Side-chain replacements in a nanobody directed at ubiquitin-related modifier 1

The starting design is a nanobody of 121 residues, modelled against ubiquitin-related modifier 1 with its CDR2 and CDR3 loops and part of its framework facing the target. All structures and effects on binding described here come from computational prediction, and none has been measured.

Target sequence: MSKPVTVTLEFSGGLETVFNNIKSRKVTIPAPEDGKTLDMGYVVKYLADNLLKGNRDMFVLADKIRPGILVLINDADWELEGEEEYEPKDGDSLLFVSTLHGG

Starting design: EVQLVESGGGLVQPGRSLTLSCAASGFTVSLYLMTWYRQAPGKQRELVAFIYRDDIYYADSVKGRFTISRDNAKNSIYLQMNSLRPEDTALYYCAALDTVRYEPRGFVKYWGQGTQVTVSS

Predicted starting complex, target first:
């Protein structure tokens, strides 16, 4: 079964404003209680549900990362790592960069 | 037509410096997320640095040694690489992410052809 994972979260492009203006923080993400895999899809939902403060639409649409956010896992585009299906490991660096602009 | 043209690569000894240039046409570099990537043989392509508006980011492996910059008058970005190490050997790509148009599942990306940097005794 999945175990908790400790990662470094990094936010840029203004996305830090909905994460308490913190650009970088080390976080331990708990294993899903339902026994499902602790993957990036879970991580994104966990961040939106538990760490995000303010406008949820800045980060997710329907609990999935919204268009216009670049996701990097250890400096590789997450599309190279399996996107939502990548399973983070202890010590991973997860970078989220918003390219969205307020109108 | 969007084009990105890298230059400045070469063979250098460890500890030396190189400056990579990327000249862009077909868009304004100040409006896009401009990135340097690199790919060593047998390795996955990795981000080196990006510049977007007031945000600059460096991969941990290059922090303190590499500097990205933008020259809006020349519509270009640069990568100053100091204290080069053999592990910096890679094909370096300039890339631009289109921040004006969004795809539902990603970014419209434009890539240069790359410029080779080889750091060897």
């Amino acid at each position: 079964m999945s175990k908790p994972v400790t990662v470094t979260l990094e936010f840029s492009g203004g996305l830090e404003t909905v994460f308490n203006n913190i650009k970088s923080r080390k976080v331990t993400i708990p294993a899903p209680e339902d026994g499902k895999t602790l993957d990036m899809g879970y991580v994104v939902k966990y961040l939106a549900d538990n760490l995000l403060k303010g406008n949820r639409d800045m980060f997710v649409l329907a609990d999935k990362i919204r268009p216009g956010i670049l996701v990097l896992i250890n400096d590789a585009d997450w599309e190279l790592e399996g996107e939502e299906e990548y399973e983070p490991k202890d010590g991973d660096s997860l970078l989220f960069v918003s390219t969205l602009h307020g109108g | 037509e969007v084009q990105l043209v890298e230059s400045g690569g070469g063979l250098v000894q460890p500890g030396r410096s190189l400056t990579l240039s990327c000249a862009a046409s077909g868009f304004t570099v100040s409006l896009y997320l401009m990135t340097w990537y690199r790919q060593a043989p047998g390795k996955q392509r990795e981000l080196v640095a990006f510049i977007y508006r007031d945000d600059i980011y460096y991969a941990d492996s290059v922090k303190g040694r590499f500097t990205i910059s933008r020259d809006n008058a020349k519509n270009s970005i640069y990568l100053q690489m100091n204290s080069l190490r053999p592990e910096d050997t890679a094909l370096y790509y300039c890339a631009a992410l289109d921040t004006v148009r969004y795809e539902p599942r990603g970014f419209v990306k434009y890539w240069g052809q790359g410029t080779q940097v080889t750091v060897s005794s």

Residues are numbered sequentially along each chain, not by an antibody scheme. The binder's L47, F50, Y57, L97 and F107 cover a hydrophobic patch on the target's strands, formed by L70, L72, L95 and V97. Beside it lies an acidic stretch, where binder Y57 hydrogen-bonds to target D75, and binder R105 and K109 form salt bridges. The binder's Y52, R53 and Y102 meet the target's tail, from T99 to H101. Each step alters the best design so far, called the parent.

The first step combines Y52->D and R53->D in CDR2, and predicted recognition of the target is far poorer. In the parent, both residues rest against target H101 and hydrogen-bond to it. With two aspartates, the binder cannot be placed reliably. Added negative charge may suit this acidic target badly, but the two effects cannot be separated, and the parent stays.

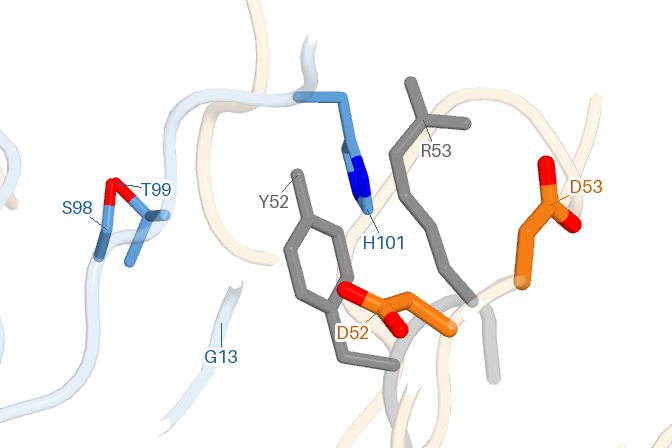
Y52->D and R53->D near target G13, S98, T99 and H101, with old side chains in gray, new ones in orange and target residues in blue. In every panel, a dashed line is a polar contact in that particular model; the text counts only contacts that most of the models share.

The computed outcome of L33->M in CDR1 with R53->H is no real change in binding. Methionine lies against target L70, V97 and T99, which leucine only grazes, while histidine keeps the packing on target H101 without the hydrogen bond. Neither replacement is carried forward.

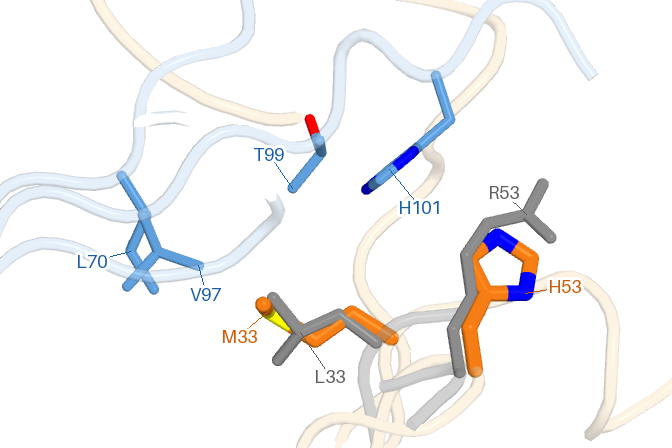
L33->M and R53->H with target L70, V97, T99 and H101.

Binding is next evaluated for Y52->L, which is predicted to help greatly. Leucine gives up the tyrosine's hydrogen bonds to the target's tail and only brushes target G13, V97, S98 and T99. Nearby, however, binder D55 gains a hydrogen bond to target S12 and a salt bridge to K23, although it also approaches the like charge of E16. The smaller side chain may let CDR2 settle more favorably. This variant becomes the parent.

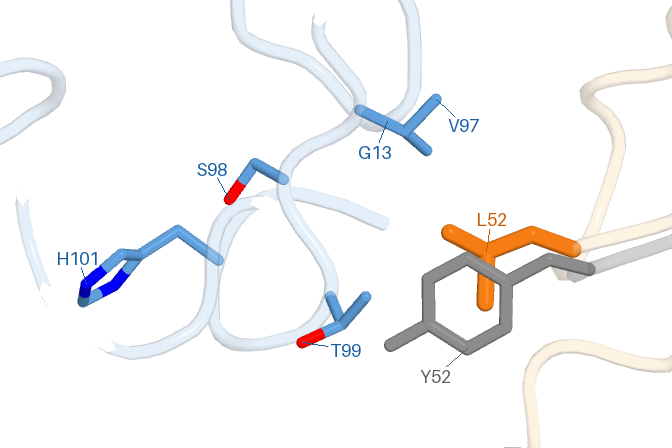
Y52->L with target G13, V97, S98, T99 and H101.

Judged against the new parent, P104->T in CDR3 confers diminished predicted binding. Both residues make only glancing contact with target P67, but binder R105 loses its backbone hydrogen bond to target G68, and binder D55 its bond to target S12. Proline restricts the backbone and may help shape the loop. It is retained.

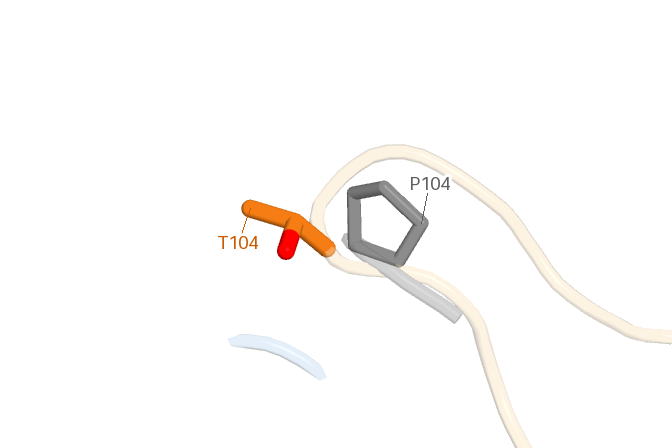
P104->T, with no target residue close enough to be drawn.

If K109->Y is engineered into CDR3, the target is expected to find the binder a tighter partner. The lysine's salt bridges to target D77 and E79 give way to a tyrosine hydrogen bond to D77, and binder Y37 loses its hold on that aspartate. Binder R105 now pairs with both acids, so their charge is still met, perhaps by a better placed partner. Y109 joins L52 in the parent.

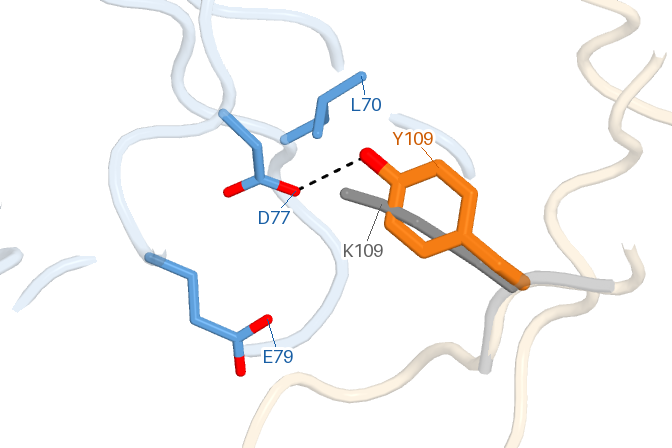
K109->Y with target L70, D77 and E79.

The sequence containing L52->Y and R53->G is predicted to bind far more loosely and is set aside. The restored tyrosine leans on target T99 and hydrogen-bonds to the backbone of G102, while glycine lacks the arginine's bonds to the target backbone at G13 and L100. Binder F50 also leaves target S12. The result fits the earlier preference for leucine, though this pair alone cannot assign the loss.

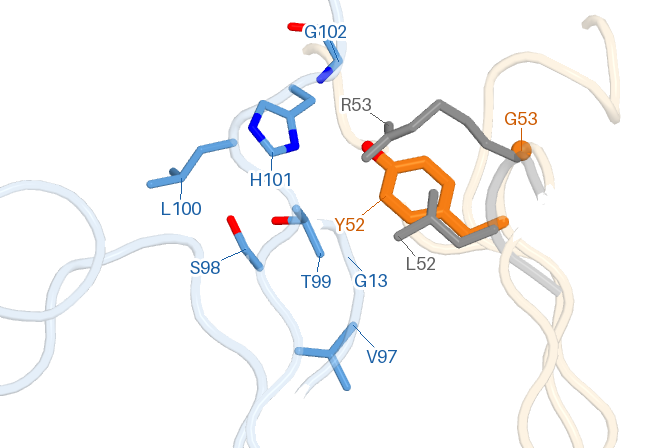
L52->Y and R53->G with target G13 and V97 through G102.

In the variant with P104->S and F107->N, modelled recognition is far poorer. The phenylalanine lies on target G68 and L70, which the small, polar asparagine scarcely reaches, and binder R105 loses its bonds to target G68 and D77. Lost hydrophobic cover, a looser CDR3 or both could be responsible. The parent is unchanged.

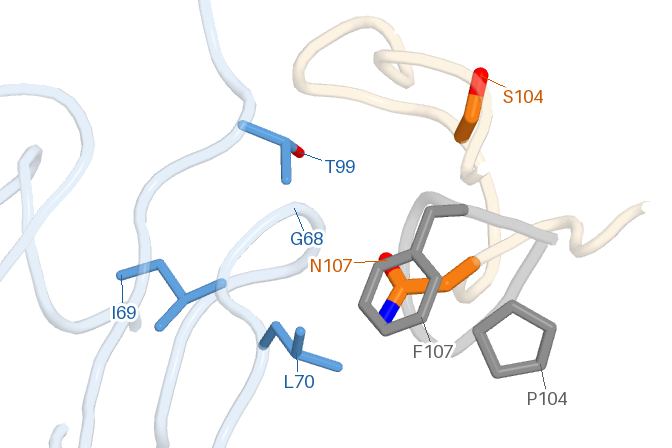
F107->N and P104->S with target G68, I69, L70 and T99.

The predicted outcome of R53->G alone is no real change in binding, and the parent keeps its arginine. The hydrogen bonds to target G13 and L100 disappear at no evident cost. This points to the tyrosine at position 52 as the main cause of the loss when the two replacements are combined.

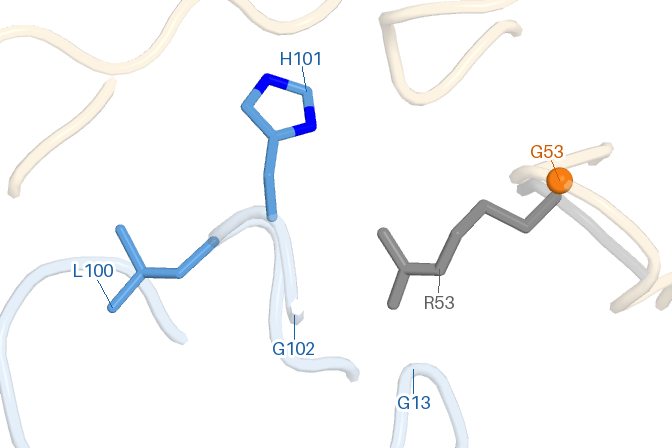
R53->G with target G13, L100, H101 and G102.

Binding is computed for D55->P in CDR2, which hurts it severely. The aspartate hydrogen-bonds to target S12 and the backbone of G13 and pairs with K23, whereas the proline variant has no dependable placement on the target. Proline cannot supply these side-chain interactions and may also distort the loop. D55 stays.

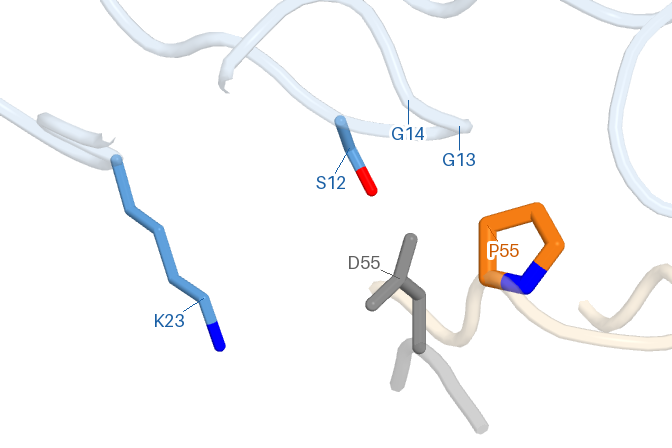
D55->P with target S12, G13, G14 and K23.

Compared with the parent, R105->G in CDR3 confers greatly diminished binding in the model and is dropped. Arginine forms salt bridges with target D77 and E79 and a backbone hydrogen bond with G68, while glycine makes no lasting contact. With K109 already gone, the replacement probably leaves these acids without a positive partner.

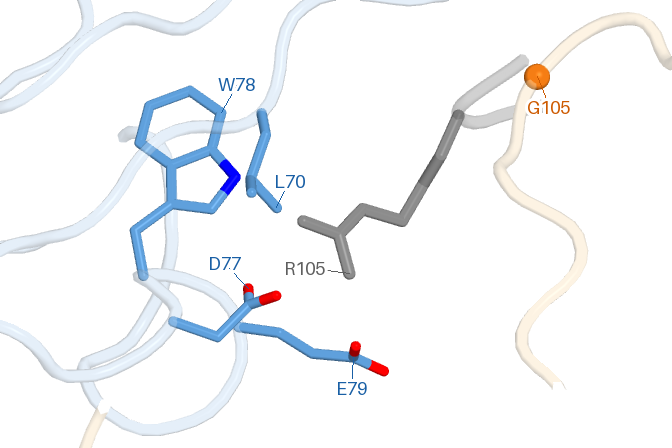
R105->G with target L70, D77, W78 and E79.

With Y32->R in CDR1 and P104->N in CDR3, the target is expected to find the binder a much looser partner. The tyrosine's packing on target H101 is lost, and neither new residue engages the target steadily. Removal of P104 again accompanies a loss, though its share here is unknown. Neither replacement is kept.

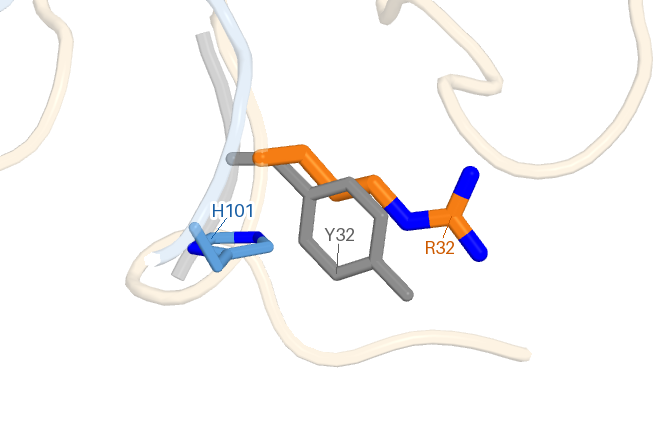
Y32->R with target H101.

The sequence containing Y57->F in CDR2 is predicted to bind much more loosely. The ring still rests on target L95, but without the hydroxyl it cannot hydrogen-bond to target D75, and CDR3 loses some contacts as well. So large an effect from so small a change suggests that this bond helps position the binder. The tyrosine remains.

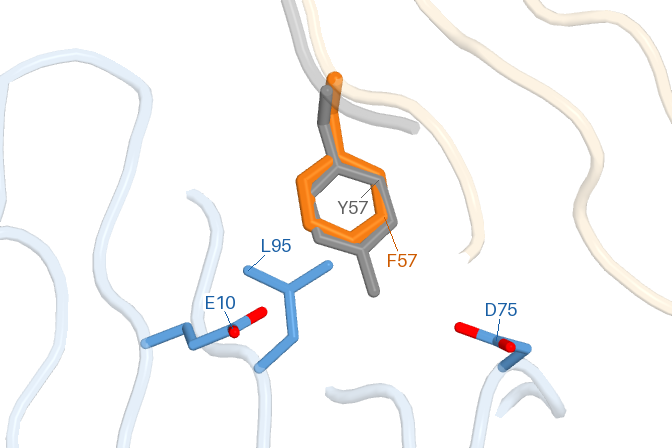
Y57->F with target E10, D75 and L95.

In the R105->Y variant, predicted recognition is far poorer, and the parent stands. Tyrosine keeps neither the salt bridges to target D77 and E79 nor the backbone bond to G68. A large side chain that can donate a hydrogen bond appears to be no substitute for a charged one.

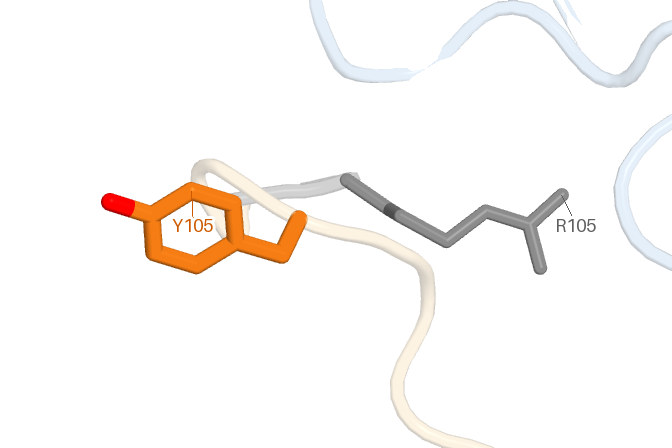
R105->Y, with the old binder laid onto the new pose and no target residue close enough to be drawn.

The computed outcome of L33->F with A59->K in CDR2 is a large loss of binding. Locally both look favorable: phenylalanine lies against target L70, V97 and T99, and lysine forms a salt bridge with target D75. Elsewhere, binder L97 leaves target L70 and binder R105 loses its bond to target G68, so the added bulk may displace CDR3. The pair is discarded.

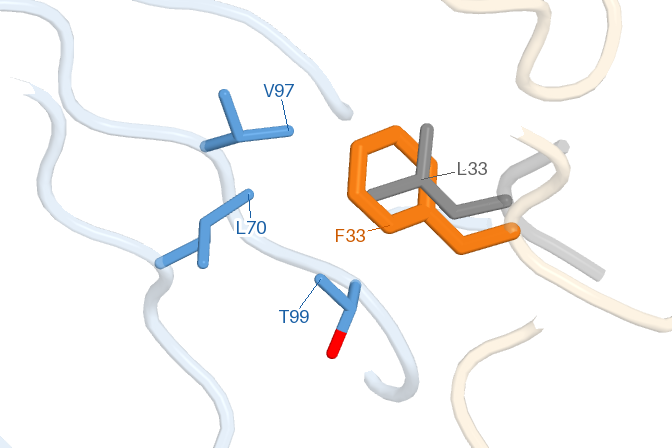
L33->F with target L70, V97 and T99.

Binding is evaluated for L52->G, which is predicted to hurt badly. The leucine's light contacts with target G13, V97 and S98 vanish, and binder F50 parts from target S12. Since both tyrosine and glycine fare much worse, leucine seems to act as a spacer of suitable size, and it stays.

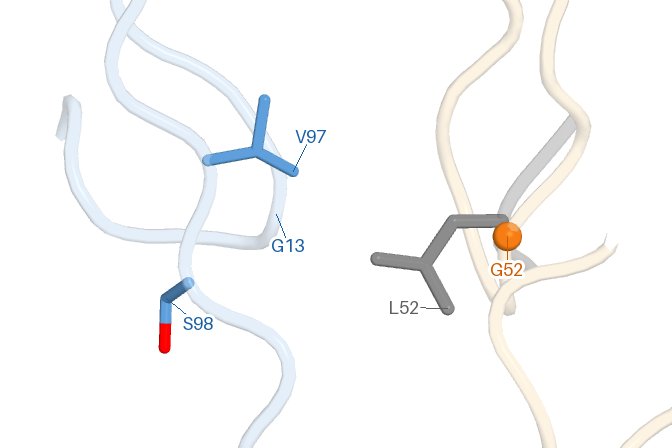
L52->G with target G13, V97 and S98.

Against the same parent, R105->L confers sharply diminished predicted binding and is not adopted. Leucine holds none of the arginine's contacts with target G68, D77 and E79. Small, aromatic and aliphatic replacements all lose ground here, which supports a need for a long, positively charged side chain.

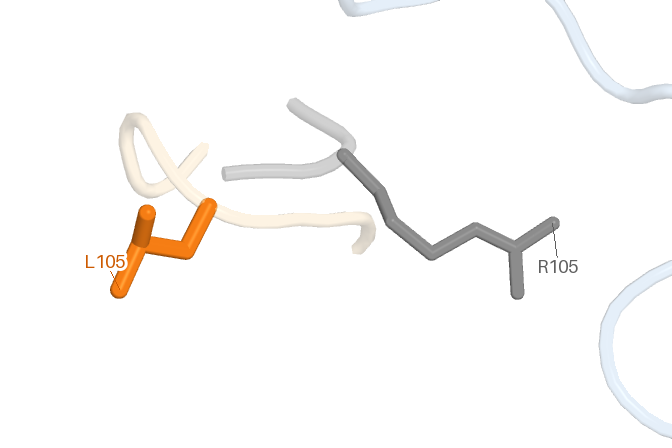
R105->L, with the old binder superimposed on the new pose and no target residue near enough to be drawn.

If R53->D and D55->T are introduced together, the binder is expected to be a far looser partner. The parent's links to target S12, G13, K23 and L100 give way to a complex too uncertain to interpret. Because the arginine itself is dispensable, the likely causes are the new negative charge at position 53, the loss of D55, or both. The parent is kept.

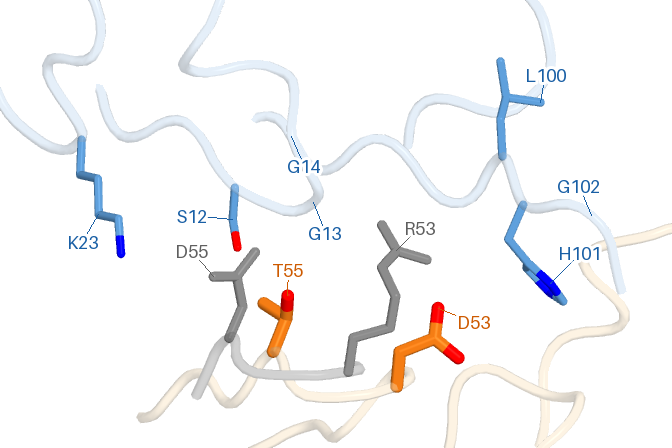
D55->T and R53->D with target S12, G13, G14, K23 and L100 through G102.

The sequence containing F107->I binds with about the same predicted tightness. Isoleucine covers target G68 and L70 as phenylalanine does and also reaches I69, suggesting that hydrophobic bulk matters more here than an aromatic ring. The parent retains F107.

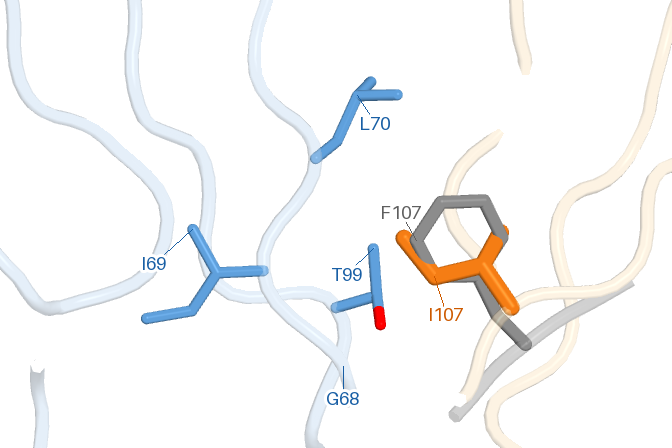
F107->I with target G68, I69, L70 and T99.

In the variant with D98->I and V100->D in CDR3, predicted recognition is better, and both replacements are carried forward. Binder D98 only skims target H101, and V100 and the two new residues have no persistent contact with the target. Binder Y109 gains packing on target D77, while hydrogen bonds to the target backbone at G13 and T99 are lost. The contacts do not explain the gain, and neither replacement can be credited alone.

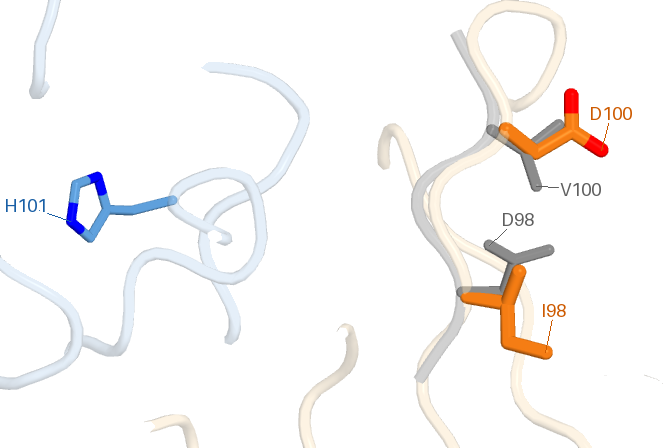
D98->I and V100->D with target H101.

The best design of the series carries Y52->L, D98->I, V100->D and K109->Y. Its predicted binding is far better than that of the starting design, and its interface is modelled with confidence.

Final design: EVQLVESGGGLVQPGRSLTLSCAASGFTVSLYLMTWYRQAPGKQRELVAFILRDDIYYADSVKGRFTISRDNAKNSIYLQMNSLRPEDTALYYCAALITDRYEPRGFVYYWGQGTQVTVSS

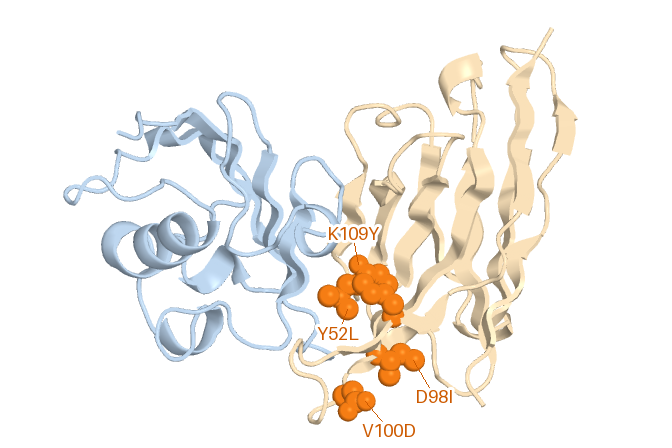
The whole final complex, with the target in pale blue, the binder in pale orange and the side chains that differ from the start as orange spheres.

The predictions favor a binder that covers the target's hydrophobic strands and holds their margins with specific polar groups. Binder D55 meets target S12, G13 and K23, the hydroxyl of binder Y57 meets target D75, and binder R105 pairs with target D77 and E79, with tyrosine preferred to lysine at nearby position 109. The binder's L47, F50 and L97 supply hydrophobic cover and its Q44 bonds to target L80 and E81, although these positions are untested. Binder position 107 accepts phenylalanine or isoleucine, position 52 does best with a medium-sized leucine, and I98 with D100 is favored as a pair.

On the binder, the predictions argue against an uncharged residue at 105, loss of the hydroxyl at 57, proline at 55, tyrosine or glycine at 52, and removal of P104. Position 53 can do without its arginine, but both variants with aspartate there fare badly. Extra contacts are not in themselves a gain: larger residues at position 33, tried only alongside other replacements, touch more of the target without improving predicted binding.